Designing a minibinder against Regulator of ribonuclease activity A

An arginine stands out on one strand of Regulator of ribonuclease activity A, a positive charge in a site whose loops are rich in glutamate. A 79-residue minibinder meets this site with its second and third helices. The structures described here, and every gain, loss or lack of change in binding, are computed rather than measured.

Target sequence: MKYDTSDLCDIYHEEVNVVEPLFSNFGGRTSFGGKITTVKCFEDNGLLFDLLEENGLGRVLVVDGGGSVRRALINAELAELALKNEWEGIVVYGAVRQVDDLAELDIGIQAMAAIPVGAADEGVGESDIRVNFGGVTFFSGDHLYADNTGIILSEDPLDIE

Starting binder: MTTSEHLAQAREALAGMAADPLAAFRRIHAHEDAAQLLLRGARHSPEASPEEIEHMERDLEQFEEVLREFGKRQRELKR

Co-folded model of the target and the binder:
């Protein structure tokens, strides 16, 4: 599904919250959206492996990494896992690595920065809790739409044709 | 401060959000974080009663309503 966040804001302005413009797309899919699953983890991507092993069809993973750009939470292995399991995309309040590999994958990956240093994988963190970044609260089960212009969030799915 | 006092501060920030929505967002978030830390501490304390923990849990659940309402008002302010 291709989304135009500018059009969606014009049409559904009272139904959407706009995430602050802190993110860039590192993935090969420039437009994506879906029902979100939230996770909070700090410089540790172990839970991300567990979550991205699930069936991701119509889903977007929202990762609150605390805004740390010291260690990348998403790497090529995780992105390949997400693509294999049909995830629409990943939004990371944090950093990614192996960005040349990420760019070849048909999945959306919005993140703050690229850094070549990887995270721990001990599984520290918590999923399905509300997370706060970009001036917006992300509730697990809300709907996210993203393209290269930005990221918007709504409580209910938008009626897109 | 107790979890109830943090919740009251978050509600005050919500009520005054129109003047500076970003500042209100940061205040609500800070009070929720502080309340969550209090609950985590009580759950690890042998001295905290089950009733005290349940009260804190109910307070933390109410932050969800505050943040949902914040989002609604934030959308309305864009008009």
């Amino acid at each position: 599904m291709k989304y135009d966040t500018s059009d969606l804001c014009d049409i559904y302005h009272e139904e959407v919250n706009v995430v602050e413009p802190l993110f860039s797309n590192f993935g090969g899919r420039t437009s994506f959206g879906g029902k979100i699953t939230t996770v909070k983890c700090f410089e540790d991507n172990g839970l991300l492996f567990d979550l991205l092993e699930e069936n991701g069809l119509g889903r977007v993973l929202v990762v609150d990494g605390g805004g740390s750009v010291r260690r990348a939470l998403i790497n090529a292995e995780l992105a390949e896992l997400a693509l294999k399991n049909e995830w629409e995309g990943i939004v990371v309040y944090g950093a990614v690595r192996q960005v040349d590999d990420l760019a070849e994958l048909d999945i959306g990956i919005q993140a703050m920065a690229a850094i070549p240093v990887g995270a721990a994988d001990e599984g520290v963190g918590e999923s399905d809790i509300r997370v706060n970044f970009g001036g917006v609260t992300f509730f697990s089960g809300d709907h996210l739409y993203a393209d290269n212009t930005g990221i918007i969030l709504s409580e209910d799915p938008l009626d897109i044709e | 401060m107790t979890t109830s006092e943090h919740l009251a501060q978050a509600r005050e920030a919500l009520a005054g959000m129109a003047a500076d929505p970003l500042a209100a967002f940061r205040r609500i978030h800070a009070h929720e974080d502080a309340a969550q830390l209090l609950l985590r501490g009580a759950r690890h304390s042998p001295e905290a009663s089950p009733e005290e923990i349940e009260h804190m849990e109910r307070d933390l659940e109410q932050f969800e309503e505050v943040l949902r309402e914040f989002g609604k008002r934030q959308r309305e302010l864009k008009r």

That arginine is the target's R130, which forms a salt bridge with the binder's E32. Nearby, the binder's F25 rests against target residues N132, G135 and V136. Each variant is made from, and compared with, the best design so far, called the template. Substitutions always refer to the binder.

What does F63E do, placing a negative charge on helix 3 where a phenylalanine only grazes the target's R130? Predicted binding is weaker. The variant has no reliable modelled placement, so contacts cannot explain the loss, but a nearby opposite charge is evidently no guarantee of a gain.

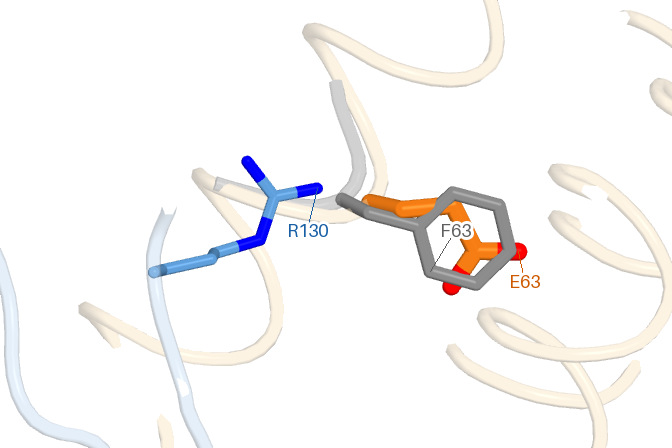
F63E overlaid on the template's pose beside target R130, with the old side chain gray, the new one orange and the target blue. Only one of the repeated predictions is pictured each time, with dashes for its possible hydrogen bonds; the discussion ignores those that don't recur across predictions.

How about R75W? This helix 3 arginine lies along the target loop from E14 to N17, hydrogen bonds to N17 and the E14 backbone, and pairs with the target's E155. The result is weaker predicted binding, with an uncertain pose. Tryptophan offers bulk but no charge and fewer hydrogen bond donors, probably a poor trade beside an acidic loop.

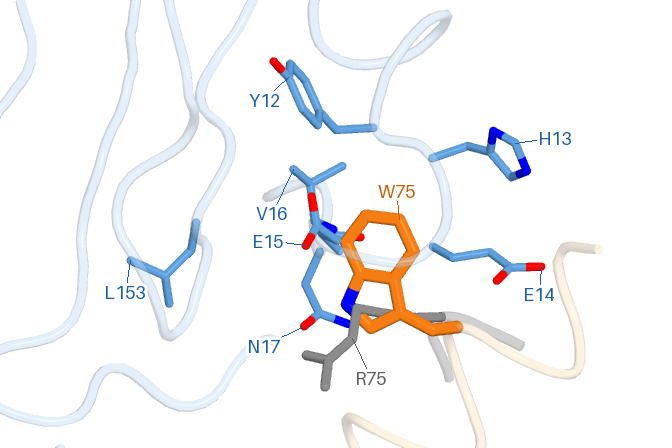
R75W overlaid on the template's pose, with target residues Y12 to N17 and L153.

What if R75K keeps that charge, while H29S shortens a helix 2 histidine that hydrogen bonds to the target's N132? The pair is predicted to bind more weakly, and no dependable pose emerges. Lysine may not reproduce arginine's spread of hydrogen bonds, though either substitution could be responsible.

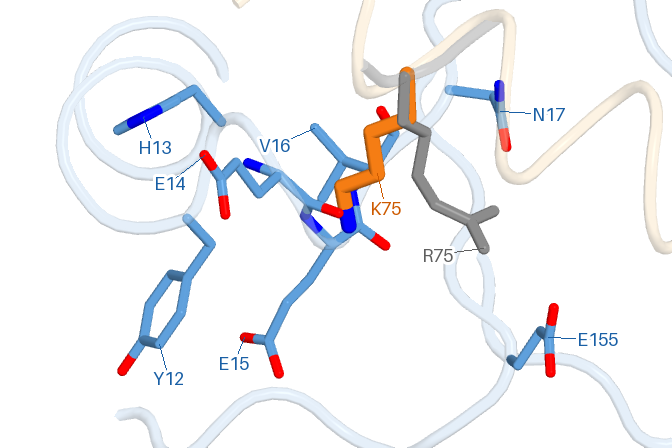
R75K overlaid on the template's pose, with target residues Y12 to N17 and E155.

Does R40F matter, when this helix 2 arginine has no consistent contact with the target? Predicted binding is stronger, and R40F enters the template. The phenylalanine finds no lasting partner either, and the binder's L67 loses its packing against target R130, so the contacts leave the gain unexplained.

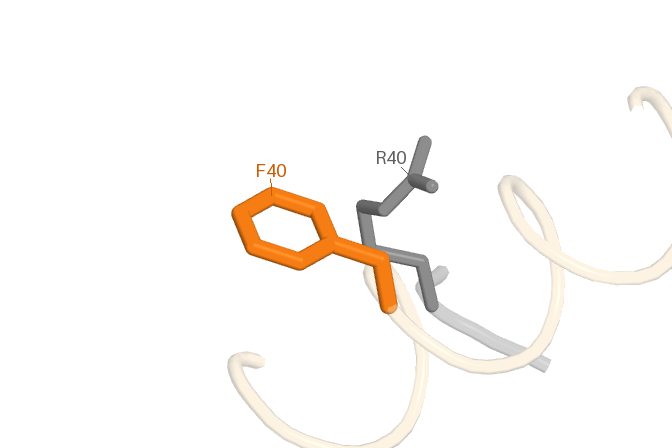
R40F, with no target residue near enough to be drawn.

What follows when R26Q, at a helix 2 position without a regular target partner, joins R75Y, at the arginine lining the acidic loop? Predicted binding becomes far weaker, and the binder cannot be placed with confidence. The two effects are not separated, but losing R75's charge and hydrogen bonds is the likelier cause.

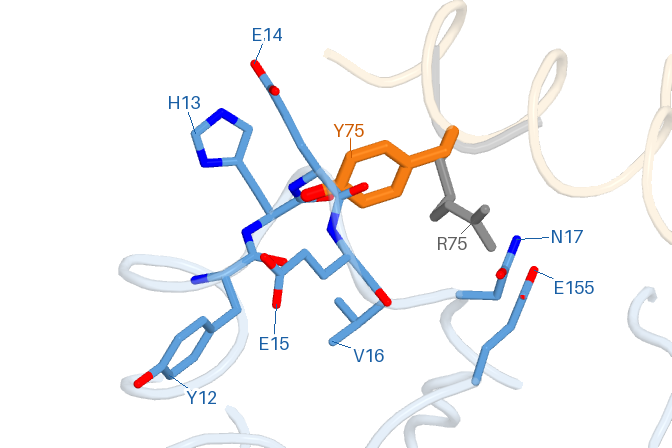
R75Y overlaid on the template's pose, with target residues Y12 to N17 and E155.

On helix 3, E64 leans against the target's F139. What does an aromatic ring do there, in E64F? It makes predicted binding far weaker. The binder adopts a different pose, with F64 against the target's F42 and S68. An exposed hydrophobic ring may favor another patch over the original arrangement.

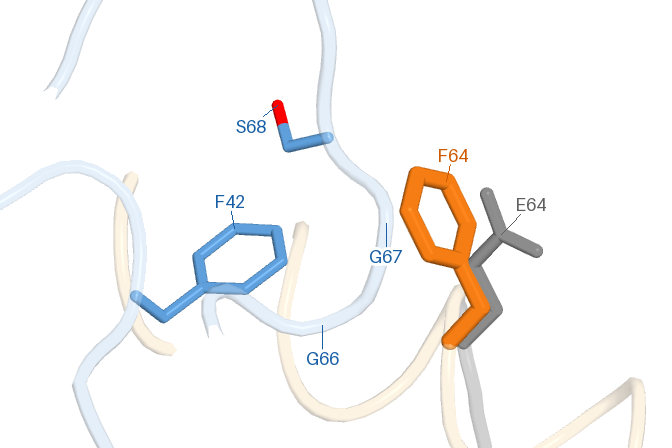
E64F with the old binder laid onto the new pose, near target F42, G66, G67 and S68.

One turn along, the binder's R68 packs against target F139 and E155 and forms salt bridges with D142 and E155. How does R68Q, polar but neutral, fare? Binding is predicted to be far weaker, with no trustworthy pose. Glutamine is shorter and cannot form either salt bridge, which probably accounts for the loss.

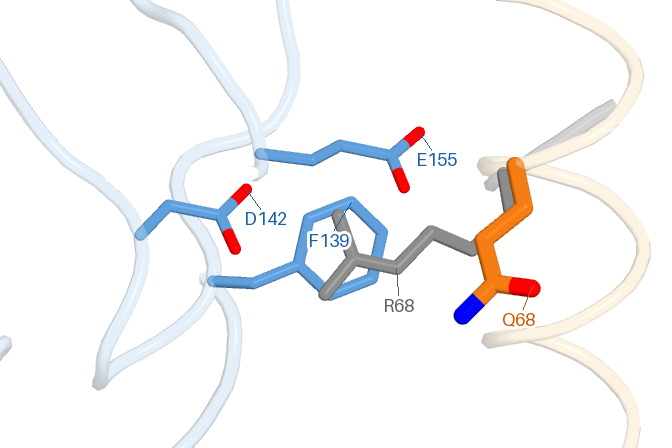
R68Q overlaid on the template's pose, with target F139, D142 and E155.

And R68Y, which offers a ring where the arginine meets the target's F139? Again predicted binding is far weaker and the placement unresolved. Both replacements remove the positive charge, suggesting that pairing with the two target acids matters more than polarity or bulk alone.

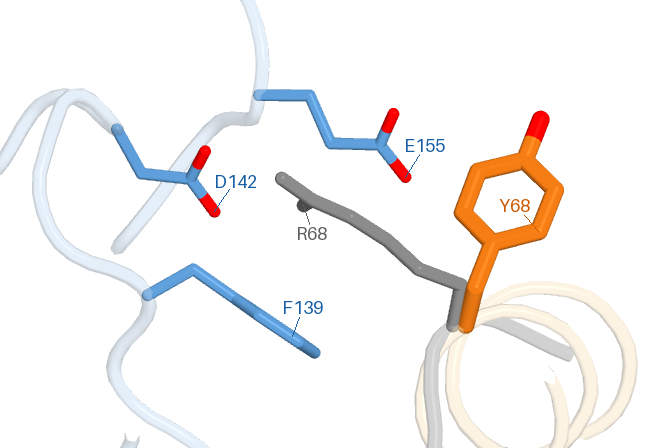
R68Y overlaid on the template's pose, with target F139, D142 and E155.

What happens when L67Y enlarges a helix 3 leucine that now touches target F139, while R75K replaces the arginine at the acidic loop? Far weaker binding is predicted, without a reliable pose. Tyrosine might crowd the interface, but its share is unknown, since every variant lacking R75 has lost ground.

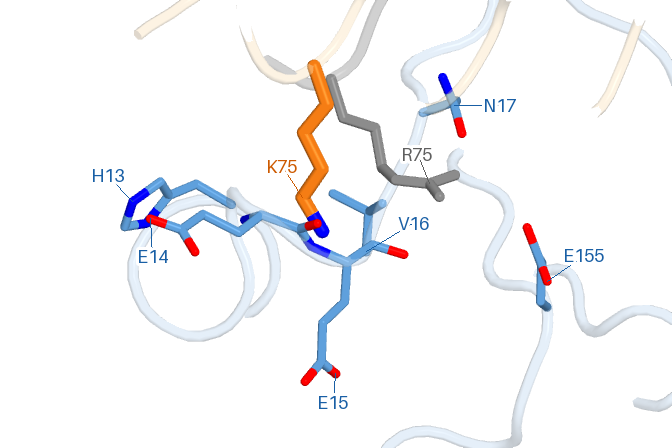
R75K overlaid on the template's pose, with target residues H13 to N17 and E155.

Suppose that leucine changes only its branching, in L67I, while K78I replaces a helix 3 lysine that brushes target V16, N17 and V18. Which way does this go? Predicted binding is weaker. I67 packs against the target's R130, T137 and F139, while I78 holds no steady contact. Isoleucine suits helices less well than either original residue, which may offset the wider packing.

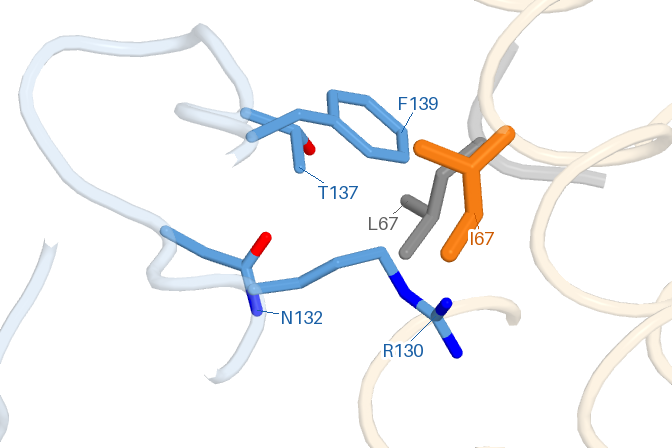
L67I with target R130, N132, T137 and F139.

Back on helix 2, E32 packs against and pairs with target R130, and in this template also hydrogen bonds to N132. What does removing one methylene, in E32D, do? Predicted binding is far stronger, and this variant becomes the template.

D32 keeps the same interactions, and others appear along the helix. The binder's D33 hydrogen bonds to target N132, its Q36 bonds to the backbone of target R130, and its F40 now rests on target E126. The shorter acid plausibly draws helix 2 closer, bringing its neighbors within reach.

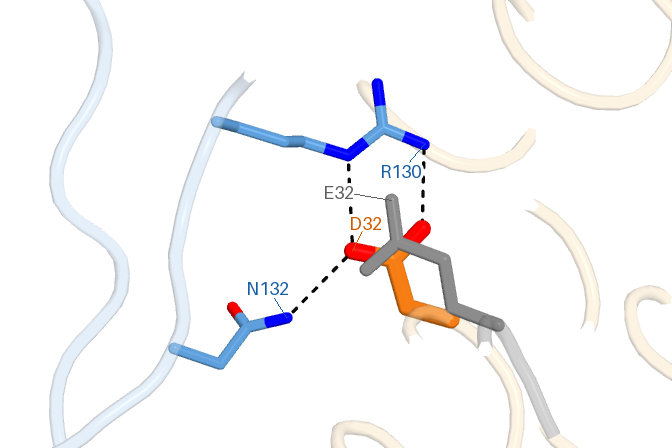
E32D with target R130 and N132.

How does F63E behave in this template, where the phenylalanine still only grazes target R130? Predicted binding is essentially unchanged, and the template keeps F63. The glutamate also just skims R130, forming no salt bridge. Perhaps a better anchored helix 2 lets the binder tolerate a substitution that was costly earlier.

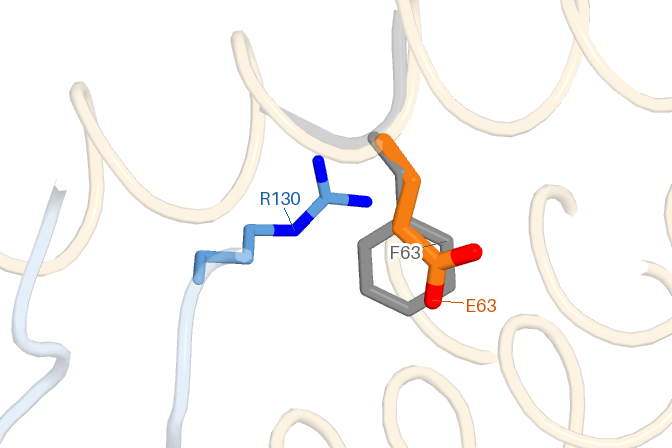
F63E beside target R130.

What comes of combining H29G with K78R? The histidine hydrogen bonds to target N132 and T137 and packs against N132 and V136, while the lysine hardly reaches target V18. Together they give stronger predicted binding, and both are carried forward.

G29 makes only glancing contact with N132, R78 hydrogen bonds to the target backbone at H13 and V16, and the binder's R75 stops packing against target E14. The gain could come from the new bonds, from less bulk under helix 2, or from both.

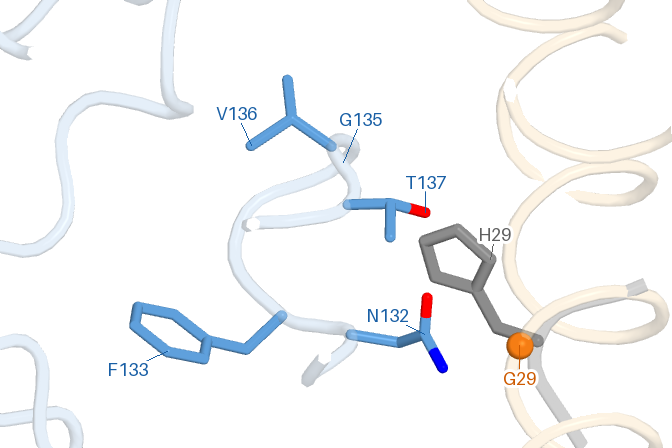
H29G with target N132, F133, G135, V136 and T137.

Now R78T shortens that backbone-bonding arginine, and F70N replaces a helix 3 ring lightly touching target G135. What is the effect? Predicted binding is far weaker. Neither new residue keeps a target contact, the binder's F25 leaves target F133, and its Q74 loses a hydrogen bond to the backbone of target G135. F70 may help support these neighbors, although the pair does not isolate it.

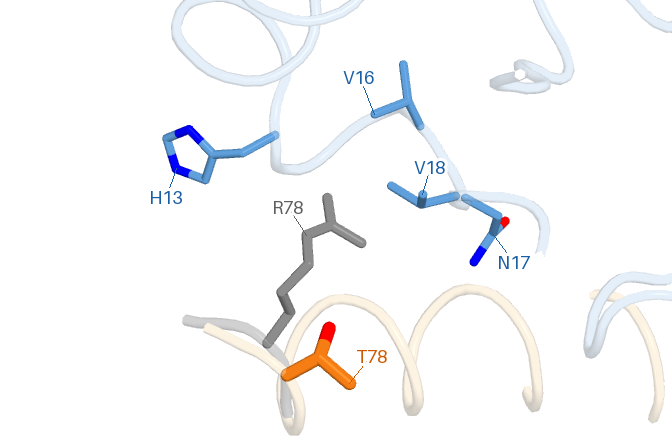
R78T with target H13, V16, N17 and V18.

What about R79A, trimming the binder's terminal arginine, which has no stable target partner? Predicted binding stays about level, and the substitution is not kept. Alanine merely brushes the target's H13, consistent with a position that contributes little.

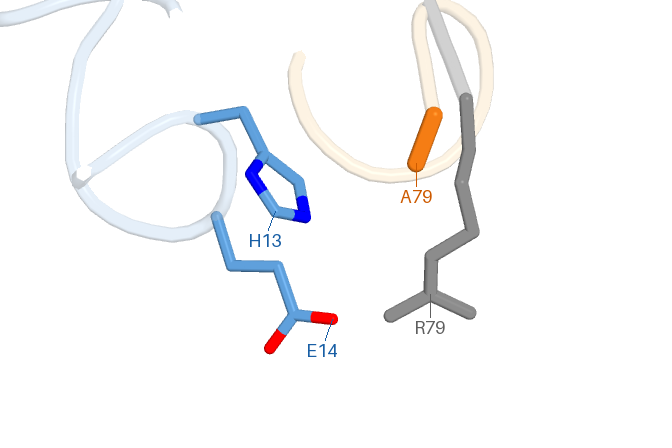
R79A with target H13 and E14.

And what does R78F do alone, replacing the arginine that bonds to the target backbone at H13 and V16? There is little change in predicted binding, so the template stands. F78 has no persistent contact, and the binder's F25 loses its packing against target F133. The arginine's bonds therefore seem dispensable, which hints that H29G and F70N mattered in their respective pairs.

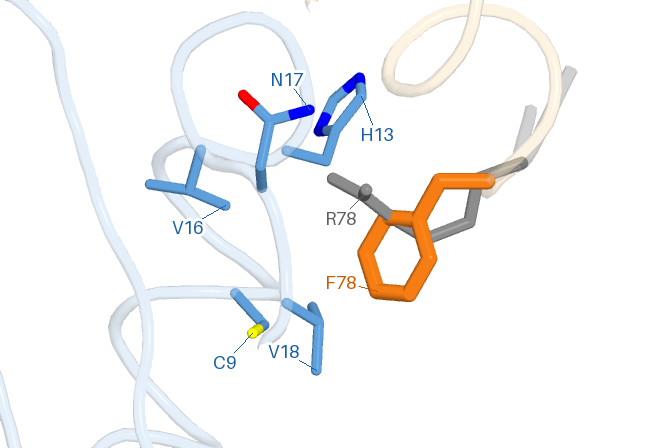
R78F with target C9, H13, V16, N17 and V18.

The best design overall carries H29G, E32D, R40F and K78R. Its predicted binding is far stronger than that of the starting binder, and its interface is modelled with confidence.

Final binder: MTTSEHLAQAREALAGMAADPLAAFRRIGAHDDAAQLLLFGARHSPEASPEEIEHMERDLEQFEEVLREFGKRQRELRR

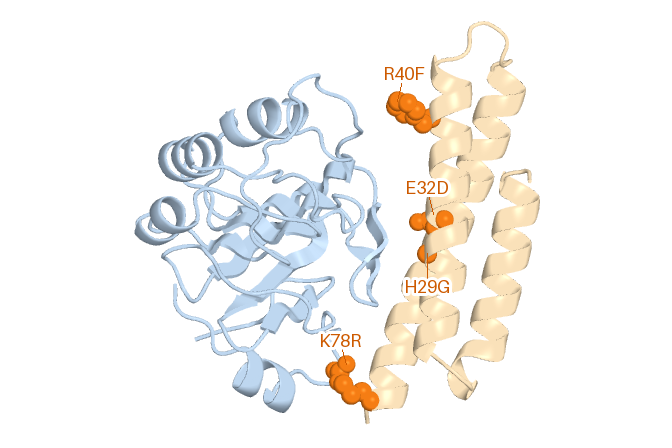
The final complex, with the target pale blue, the binder pale orange and side chains that differ from the start as orange spheres.

So what does this target want? On binder helix 2, the predictions favor a short acid at position 32, facing the target's R130 and N132. Around it, the model has D33 pairing with target K40, Q36 bonding to the target backbone, and phenylalanines packing at 25 and 40. Glycine at 29 is favored at least in the company of R78.

On helix 3, the predictions favor arginine at 68 for the target's D142 and E155, and arginine at 75 for the loop from E14 to N17. They also support keeping the binder's E64 and, less certainly, L67 and F70, while positions 78 and 79 allow some latitude. They argue against an aromatic ring at 64, a neutral residue at 68 or 75, and assuming that lysine can stand in for arginine.